# Fitting a minibinder to a MerR family regulator

The binder covers a mostly helical surface on a MerR family transcriptional regulator from Aneurinibacillus aneurinilyticus. Arginines and other polar side chains lie here beside a tyrosine and a small leucine patch.

Target sequence: MHTYTAKQITDILQSEGQNINLRTVRYCTQIGILPPLELVGNKRVYTDHHLYYIRAVLTLAKTGESLASIQEKLQSLSLEAIKKISEQMPLYHSERVLENQTHKISED

Starting minibinder, 81 residues: PFDFERFAREEGMSEEEVRGEKAVRRRMRRVRRWGRENRDPEAAARELHRIAMLYYFGDDPKEGLREIRRAYREFLREHAQ

The two are predicted to dock like this:
Amino acid sequence: MHTYTAKQITDILQSEGQNINLRTVRYCTQIGILPPLELVGNKRVYTDHHLYYIRAVLTLAKTGESLASIQEKLQSLSLEAIKKISEQMPLYHSERVLENQTHKISED
Amino acid sequence: PFDFERFAREEGMSEEEVRGEKAVRRRMRRVRRWGRENRDPEAAARELHRIAMLYYFGDDPKEGLREIRRAYREFLREHAQ
Repeated sequence: MHTYTAKQITDILQSEGQNINLRTVRYCTQIGILPPLELVGNKRVYTDHHLYYIRAVLTLAKTGESLASIQEKLQSLSLEAIKKISEQMPLYHSERVLENQTHKISED
Repeated sequence: PFDFERFAREEGMSEEEVRGEKAVRRRMRRVRRWGRENRDPEAAARELHRIAMLYYFGDDPKEGLREIRRAYREFLREHAQ
């Protein structure tokens, strides 16, 4: 089981190219859209499951879905379904592909 | 009693960021209260979502606060009697 601080979660998501900050991670925790944090000793920590949930939130939020609707949806989904949504969020993760896509434009 | 300022210092938030988050939290409480008093939870939820997108999911919290203030006035006007 991997455990993380809120900052470590933020750093991971930012390294994946997400426009997210520490405010975002803490807010998701505060409103109860994530699973309960785990206690290790006296500290509350995030796990890999929390990463899946936050990725799913970011993916669904990009479509314009409200946070309330997202929360309701996530509460009704299995972890496997949440992982599937989460896998759509890191659309592509490559240092070279990012350089090509952001500056060279595809002819869409 | 929750000590938000202590928590914010331990997390490295600037005083400006702390004040901004307090303002956002106060605004959200007003919107929730408005939703209860007017029996319109959907309108309240839409405004809470807009506030969250502008501040917590936005790139610039200062700009987000400015936009939230304008959006809130529009919200009240749209739902005024």

All structures and effects come from computer prediction, and none has been confirmed by experiment. Each mutant is compared with the parent, meaning the best design up to that point.

## Around the target's Tyr27 and Gln30

Swapped into the starting design, H49S, A52Y, Y56W and P61F together impair predicted binding. In the parent, His49 meets the target's Ser66 and the backbone of Leu67, Ala52 and Tyr56 rest on target Tyr27, and Tyr56 and Pro61 lean on target Arg23. The mutant has no reliable pose. The larger rings may crowd this surface, but no single swap can be blamed.

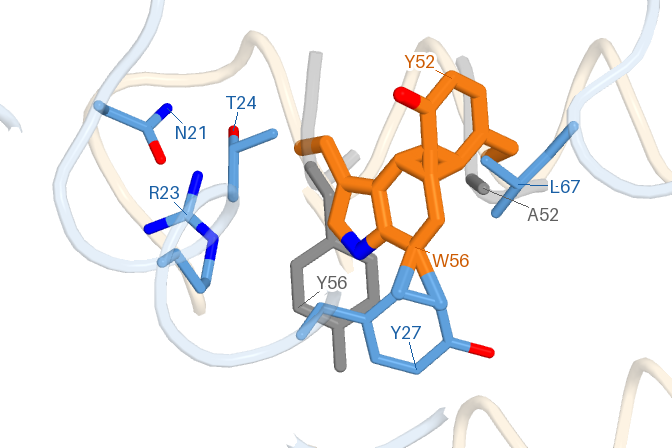
Y56W and A52Y near target Asn21, Arg23, Thr24, Tyr27 and Leu67, with old side chains gray, new ones orange and target residues blue. Only one of the repeated predictions is pictured each time, with dashes for its possible hydrogen bonds; the text follows the consensus of the predictions, so the two can differ.

Following R25L, the complex shows essentially unchanged predicted binding. The binder's Arg25 hydrogen-bonds to target Gln30, whereas leucine only brushes it. Binder Met53 also settles on target Leu67, so the lost bond may be either minor or compensated. The parent stays.

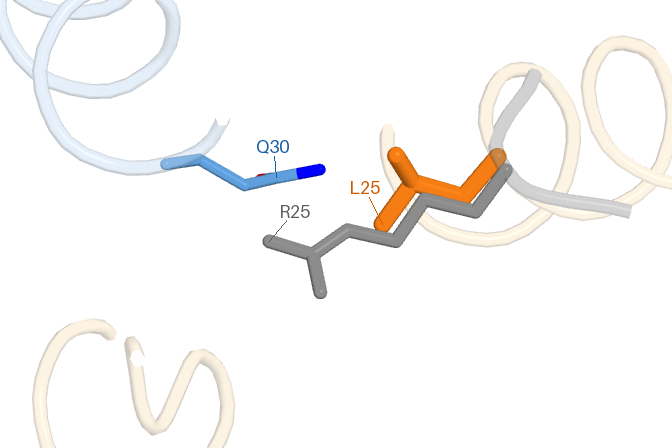
R25L beside target Gln30.

## The target's Arg26 and Arg23

For the E11Q mutant, predicted binding strength grows sharply. Glu11, in the binder's first helix, forms a salt bridge with target Arg26. Glutamine keeps the packing and replaces the bridge with hydrogen bonding, including a backbone contact. Binder Phe7 gains packing on target Thr29, and binder Tyr56 bonds backbone to backbone with target Thr24.

Unlike glutamate, glutamine can both donate and accept hydrogen bonds, which may suit this site better than a charge does. This mutant becomes the parent.

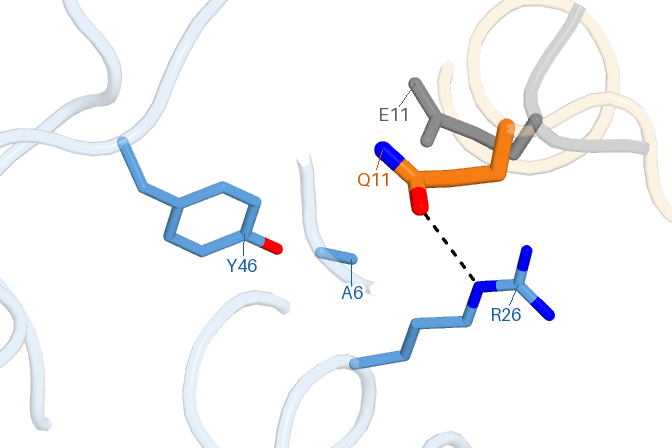
E11Q near target Ala6, Arg26 and Tyr46, with the old binder laid onto the new pose.

Predicted binding after P61K is worse than the parent's, so the swap is dropped. Both proline and lysine at this position in helix 4 pack against target Arg23, and the contacts do not explain the loss. Lysine may suffer from bringing a positive charge near arginine, or from lacking proline's rigidity.

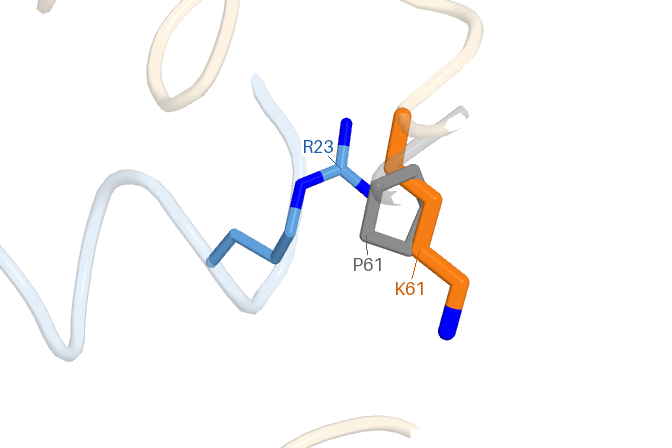
P61K beside target Arg23.

## Binder position 7 and the neighboring helices

Made together, F7Y and H49N boost predicted binding. The parent's His49 only grazes target Glu65, Ser66 and Leu67, while the smaller Asn49 packs on Ser66 and hydrogen-bonds to the Leu67 backbone. Tyr7 gives up the phenylalanine's packing on target Arg26 and Thr29, making only light contact with Arg26 and Gln30.

Elsewhere, binder Phe57 gains target Leu58, and binder Arg6 moves away from the like charge of target Arg44. The binder loses the bond from its Glu21 to Gln30 and the packing of its Met28 on Tyr27. Asn49 looks the likelier contributor, though neither swap is tested alone. Both carry forward.

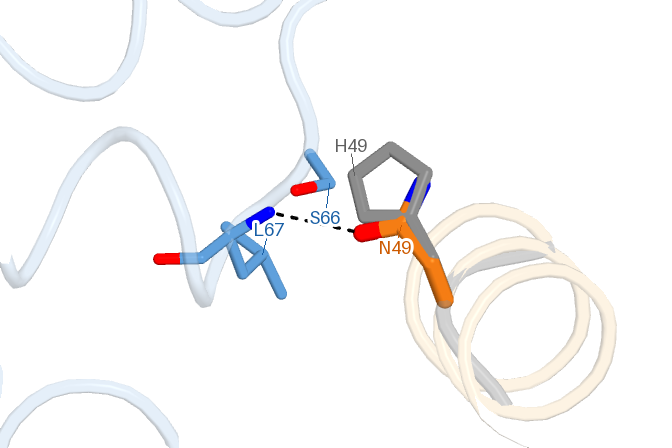
H49N beside target Ser66 and Leu67, with the old binder laid onto the new pose.

Following Y7F and S14T, the complex shows impaired predicted binding, and the parent stays. The restored Phe7 packs on target Arg26, and binder Met53 reaches target Leu67. Loop position 14 has no lasting target contact as either serine or threonine. These contacts do not account for the decline.

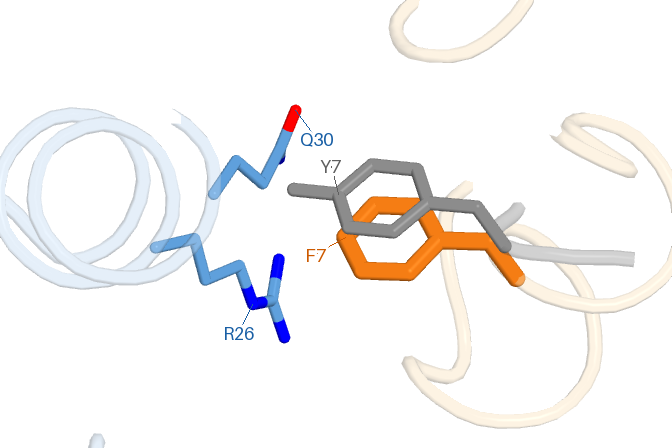
Y7F near target Arg26 and Gln30.

For the mutant pairing Y7F with Y55N, predicted binding strength shrinks greatly. Phe7 again packs on target Arg26, but Asn55 hardly reaches target Arg23, with which Tyr55 makes a backbone hydrogen bond. The binder shifts, its Gly58 loses backbone bonds to target Asn21 and Arg23, and its Pro61 leaves Arg23.

New contacts, including a salt bridge from binder Glu21 to Arg23, do not make up the difference. The Tyr55 ring may help hold this region in place. The mutant is discarded.

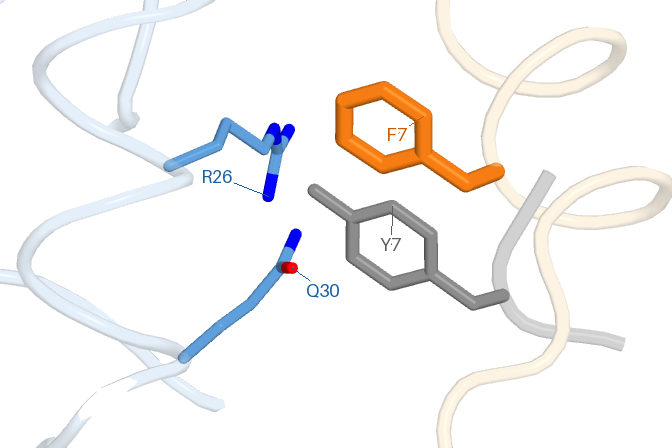
Y7F with target Arg26 and Gln30.

Predicted binding after Y7F, S14T, R25F and A45K is better than the parent's. In a shifted pose, Phe7 packs across target Arg26, Thr29 and Gln30. Binder Phe4 and Glu21 engage Gln30 and binder Met13 meets Arg26, while binder Phe57 leaves target Leu58. Phe25 only skims Gln30, giving up the arginine's hydrogen bond, and positions 14 and 45 stay clear of the target.

Since Y7F and S14T fare worse as a pair, adding R25F and A45K makes the difference, perhaps by altering how the helices sit. Their separate roles are unknown. All four swaps enter the parent.

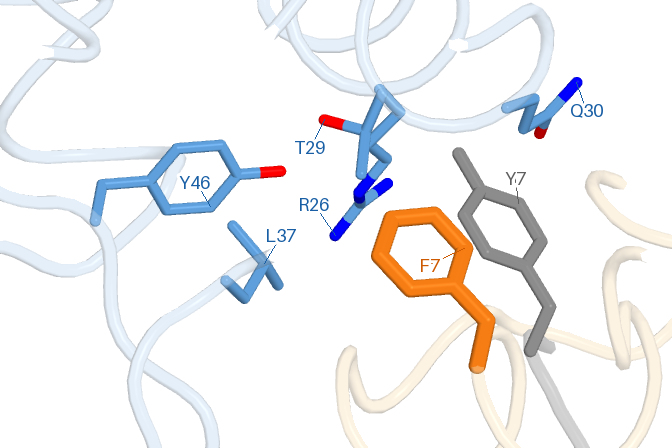
Y7F among target Arg26, Thr29, Gln30, Leu37 and Tyr46, with the old binder laid onto the new pose.

## The loop after helix 3 and its supporting helices

Introduced together, R32A and G58E weaken predicted binding and are not kept. Binder position 32 has no stable target contact either way, and Glu58 retains the glycine's backbone bonds to target Asn21 and Arg23. However, binder Tyr56 loses its backbone-to-backbone bond with target Thr24. Glycine permits backbone angles that other residues resist, so replacing it may strain the loop.

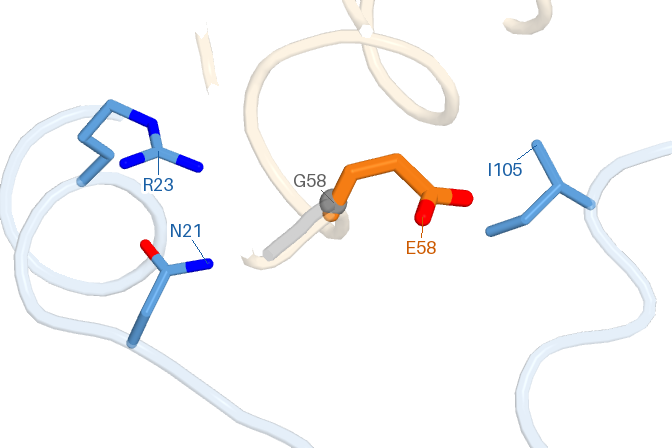
G58E near target Asn21, Arg23 and Ile105.

Following K22G and L48A, the complex shows severely impaired predicted binding. Neither binder Lys22 nor Leu48 holds a steady target contact, yet the mutant cannot be placed with confidence. Glycine tends to destabilize helices and alanine removes hydrophobic bulk, so the fold itself may suffer. The parent stays.

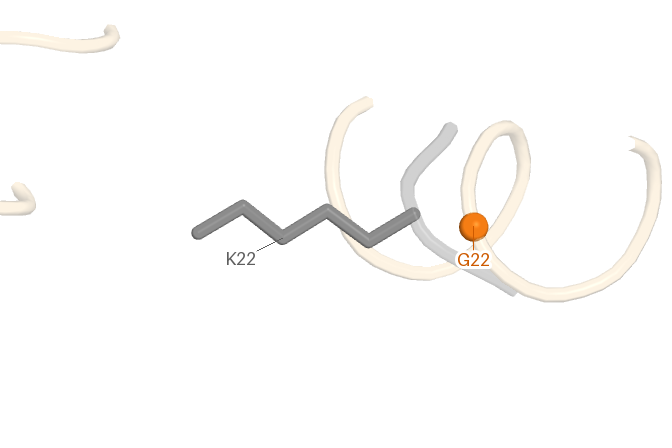
K22G, with no target residue close enough to be drawn.

For the mutant with G20A and I51F, predicted binding strength stays about the same. These positions in binder helices 2 and 3 make no lasting target contact before or after. The fold appears to tolerate the added bulk, but without a clear gain neither swap is kept.

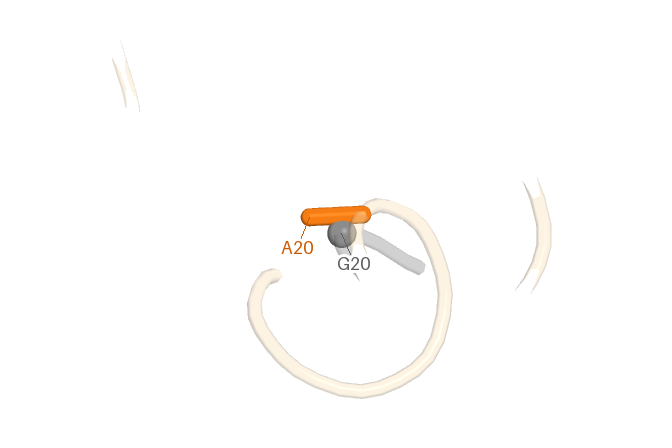
G20A, with no target residue near enough to show.

Predicted binding after D59I is far worse than the parent's. Binder Asp59 makes a backbone hydrogen bond with target Arg23, which isoleucine scarcely contacts. The pose moves, and although binder Phe57 regains target Leu58, binder Phe7 loses Thr29 and Gln30 and binder Gln11 loses its backbone bond with Arg26. A branched, nonpolar residue may distort a loop that suits aspartate, with effects reaching helix 1. The swap is dropped.

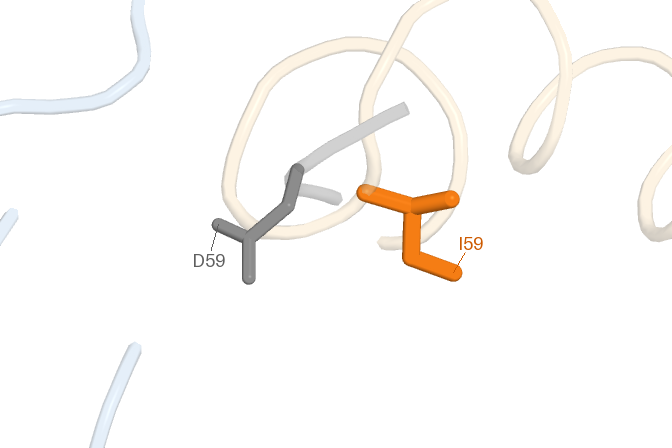
D59I, with the old binder laid onto the new pose and no target residue close enough to be drawn.

## The binder's N-terminal side

Swapped into the parent, F2Y, F4R, E17N and E21Q greatly impair predicted binding. The parent's Phe2 packs on target Thr29 and Gln30, Phe4 packs on Gln30, Glu17 forms a salt bridge with Arg26, and Glu21 hydrogen-bonds to Gln30. No dependable pose emerges for the mutant, which is set aside. Altering aromatic packing while removing acids near an arginine is a plausible cause.

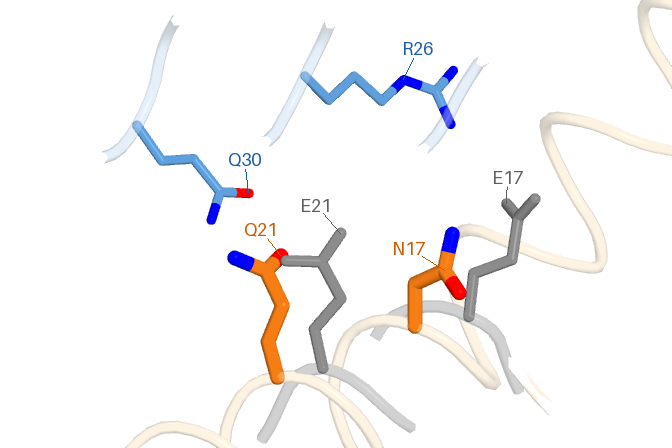
E21Q and E17N near target Arg26 and Gln30, with the mutant laid onto the parent's pose.

Following R6K, E17Y, A52L and F57L, the complex shows much weaker predicted binding, and the parent stays. Lys6 keeps the positive charge that the parent holds near target Arg44, while Tyr17 cannot form the salt bridge to Arg26. Leucines replace the small Ala52 against target Tyr27 and the aromatic Phe57 against Thr24 and Leu67. With the pose uncertain, these possible costs cannot be separated.

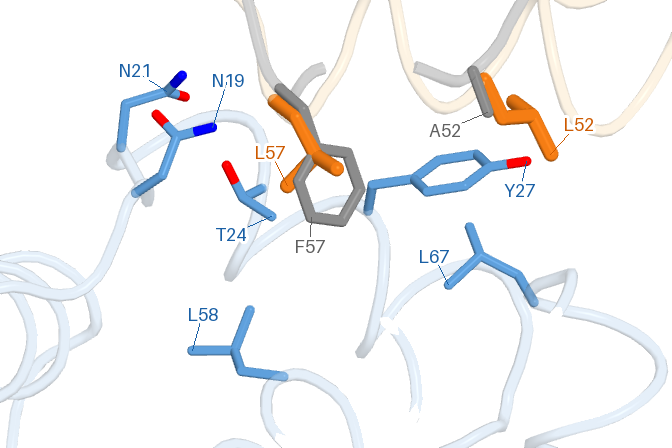
F57L and A52L near target Asn19, Asn21, Thr24, Tyr27, Leu58 and Leu67, with the mutant laid onto the parent's pose.

For the mutant with F4M and E10D, predicted binding strength falls steeply. The parent's Phe4 rests on target Gln30, and its Glu10 forms a salt bridge with target Arg44. The mutant lacks a convincing pose and is discarded. Both swaps look conservative, but methionine has no flat ring, and aspartate is shorter than glutamate and less suited to a helix.

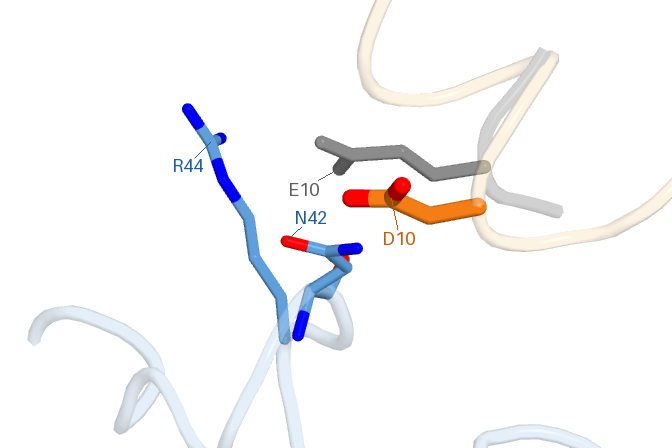
E10D near target Asn42 and Arg44.

Predicted binding after P1N is far below the parent's, so proline stays. Neither residue holds a contact with the target, but the pose shifts. Binder Phe2 and Phe4 leave target Gln30 and binder Phe7 leaves Thr29, while binder Phe57 gains target Leu58. Proline may help orient the aromatic residues that follow it.

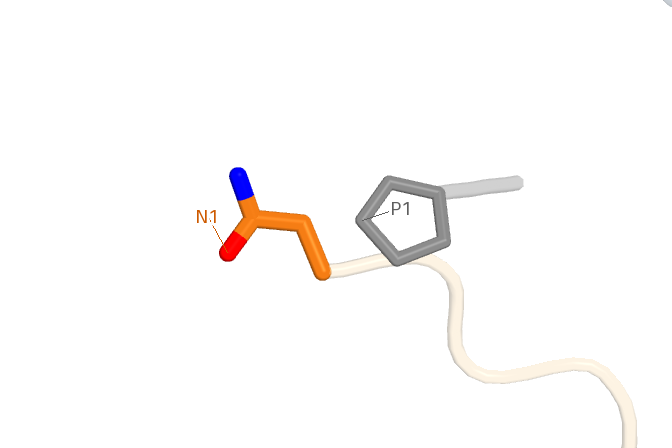
P1N, with the old binder laid onto the new pose and no target residue near enough to show.

## What this surface asks of a binder

The best design carries E11Q, S14T, R25F, A45K and H49N, with position 7 back at phenylalanine. It has a confidently modelled interface and is predicted to bind far better than the starting design.

Final sequence: PFDFERFAREQGMTEEEVRGEKAVFRRMRRVRRWGRENRDPEAAKRELNRIAMLYYFGDDPKEGLREIRRAYREFLREHAQ

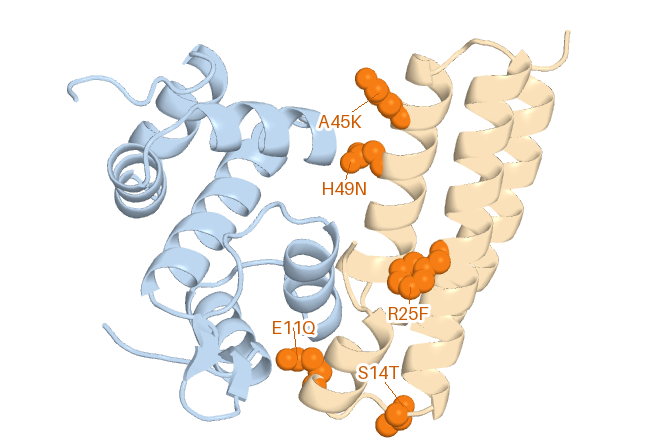
The final complex, with the target pale blue, the binder pale orange and side chains that differ from the start as orange spheres.

Around the target's Arg26, Thr29 and Gln30, the predictions favor a neutral amide at binder position 11, the clearest gain from a single swap. They also favor designs with aromatic rings at 2, 4 and 7, and with glutamates at 10, 17 and 21 facing target Arg44, Arg26 and Gln30, respectively. This evidence comes from combined swaps, and the choice of ring at 7 depends on context.

Along helix 3, the favored design places Asn49 by target Ser66 and Leu67, a small Ala52 against Tyr27, Tyr55 and Tyr56 on Arg23, and Phe57 on Thr24 and Leu67. The binder's Gly58, Asp59 and Pro61 complete the hold on Arg23, with the loop contributing backbone hydrogen bonds.

The predictions argue against isoleucine at binder position 59, lysine at 61, and adding several bulky rings around helix 3 at once. They also discourage assuming that a residue is free to change because it does not touch the target, as Pro1 and the pair Lys22 and Leu48 show.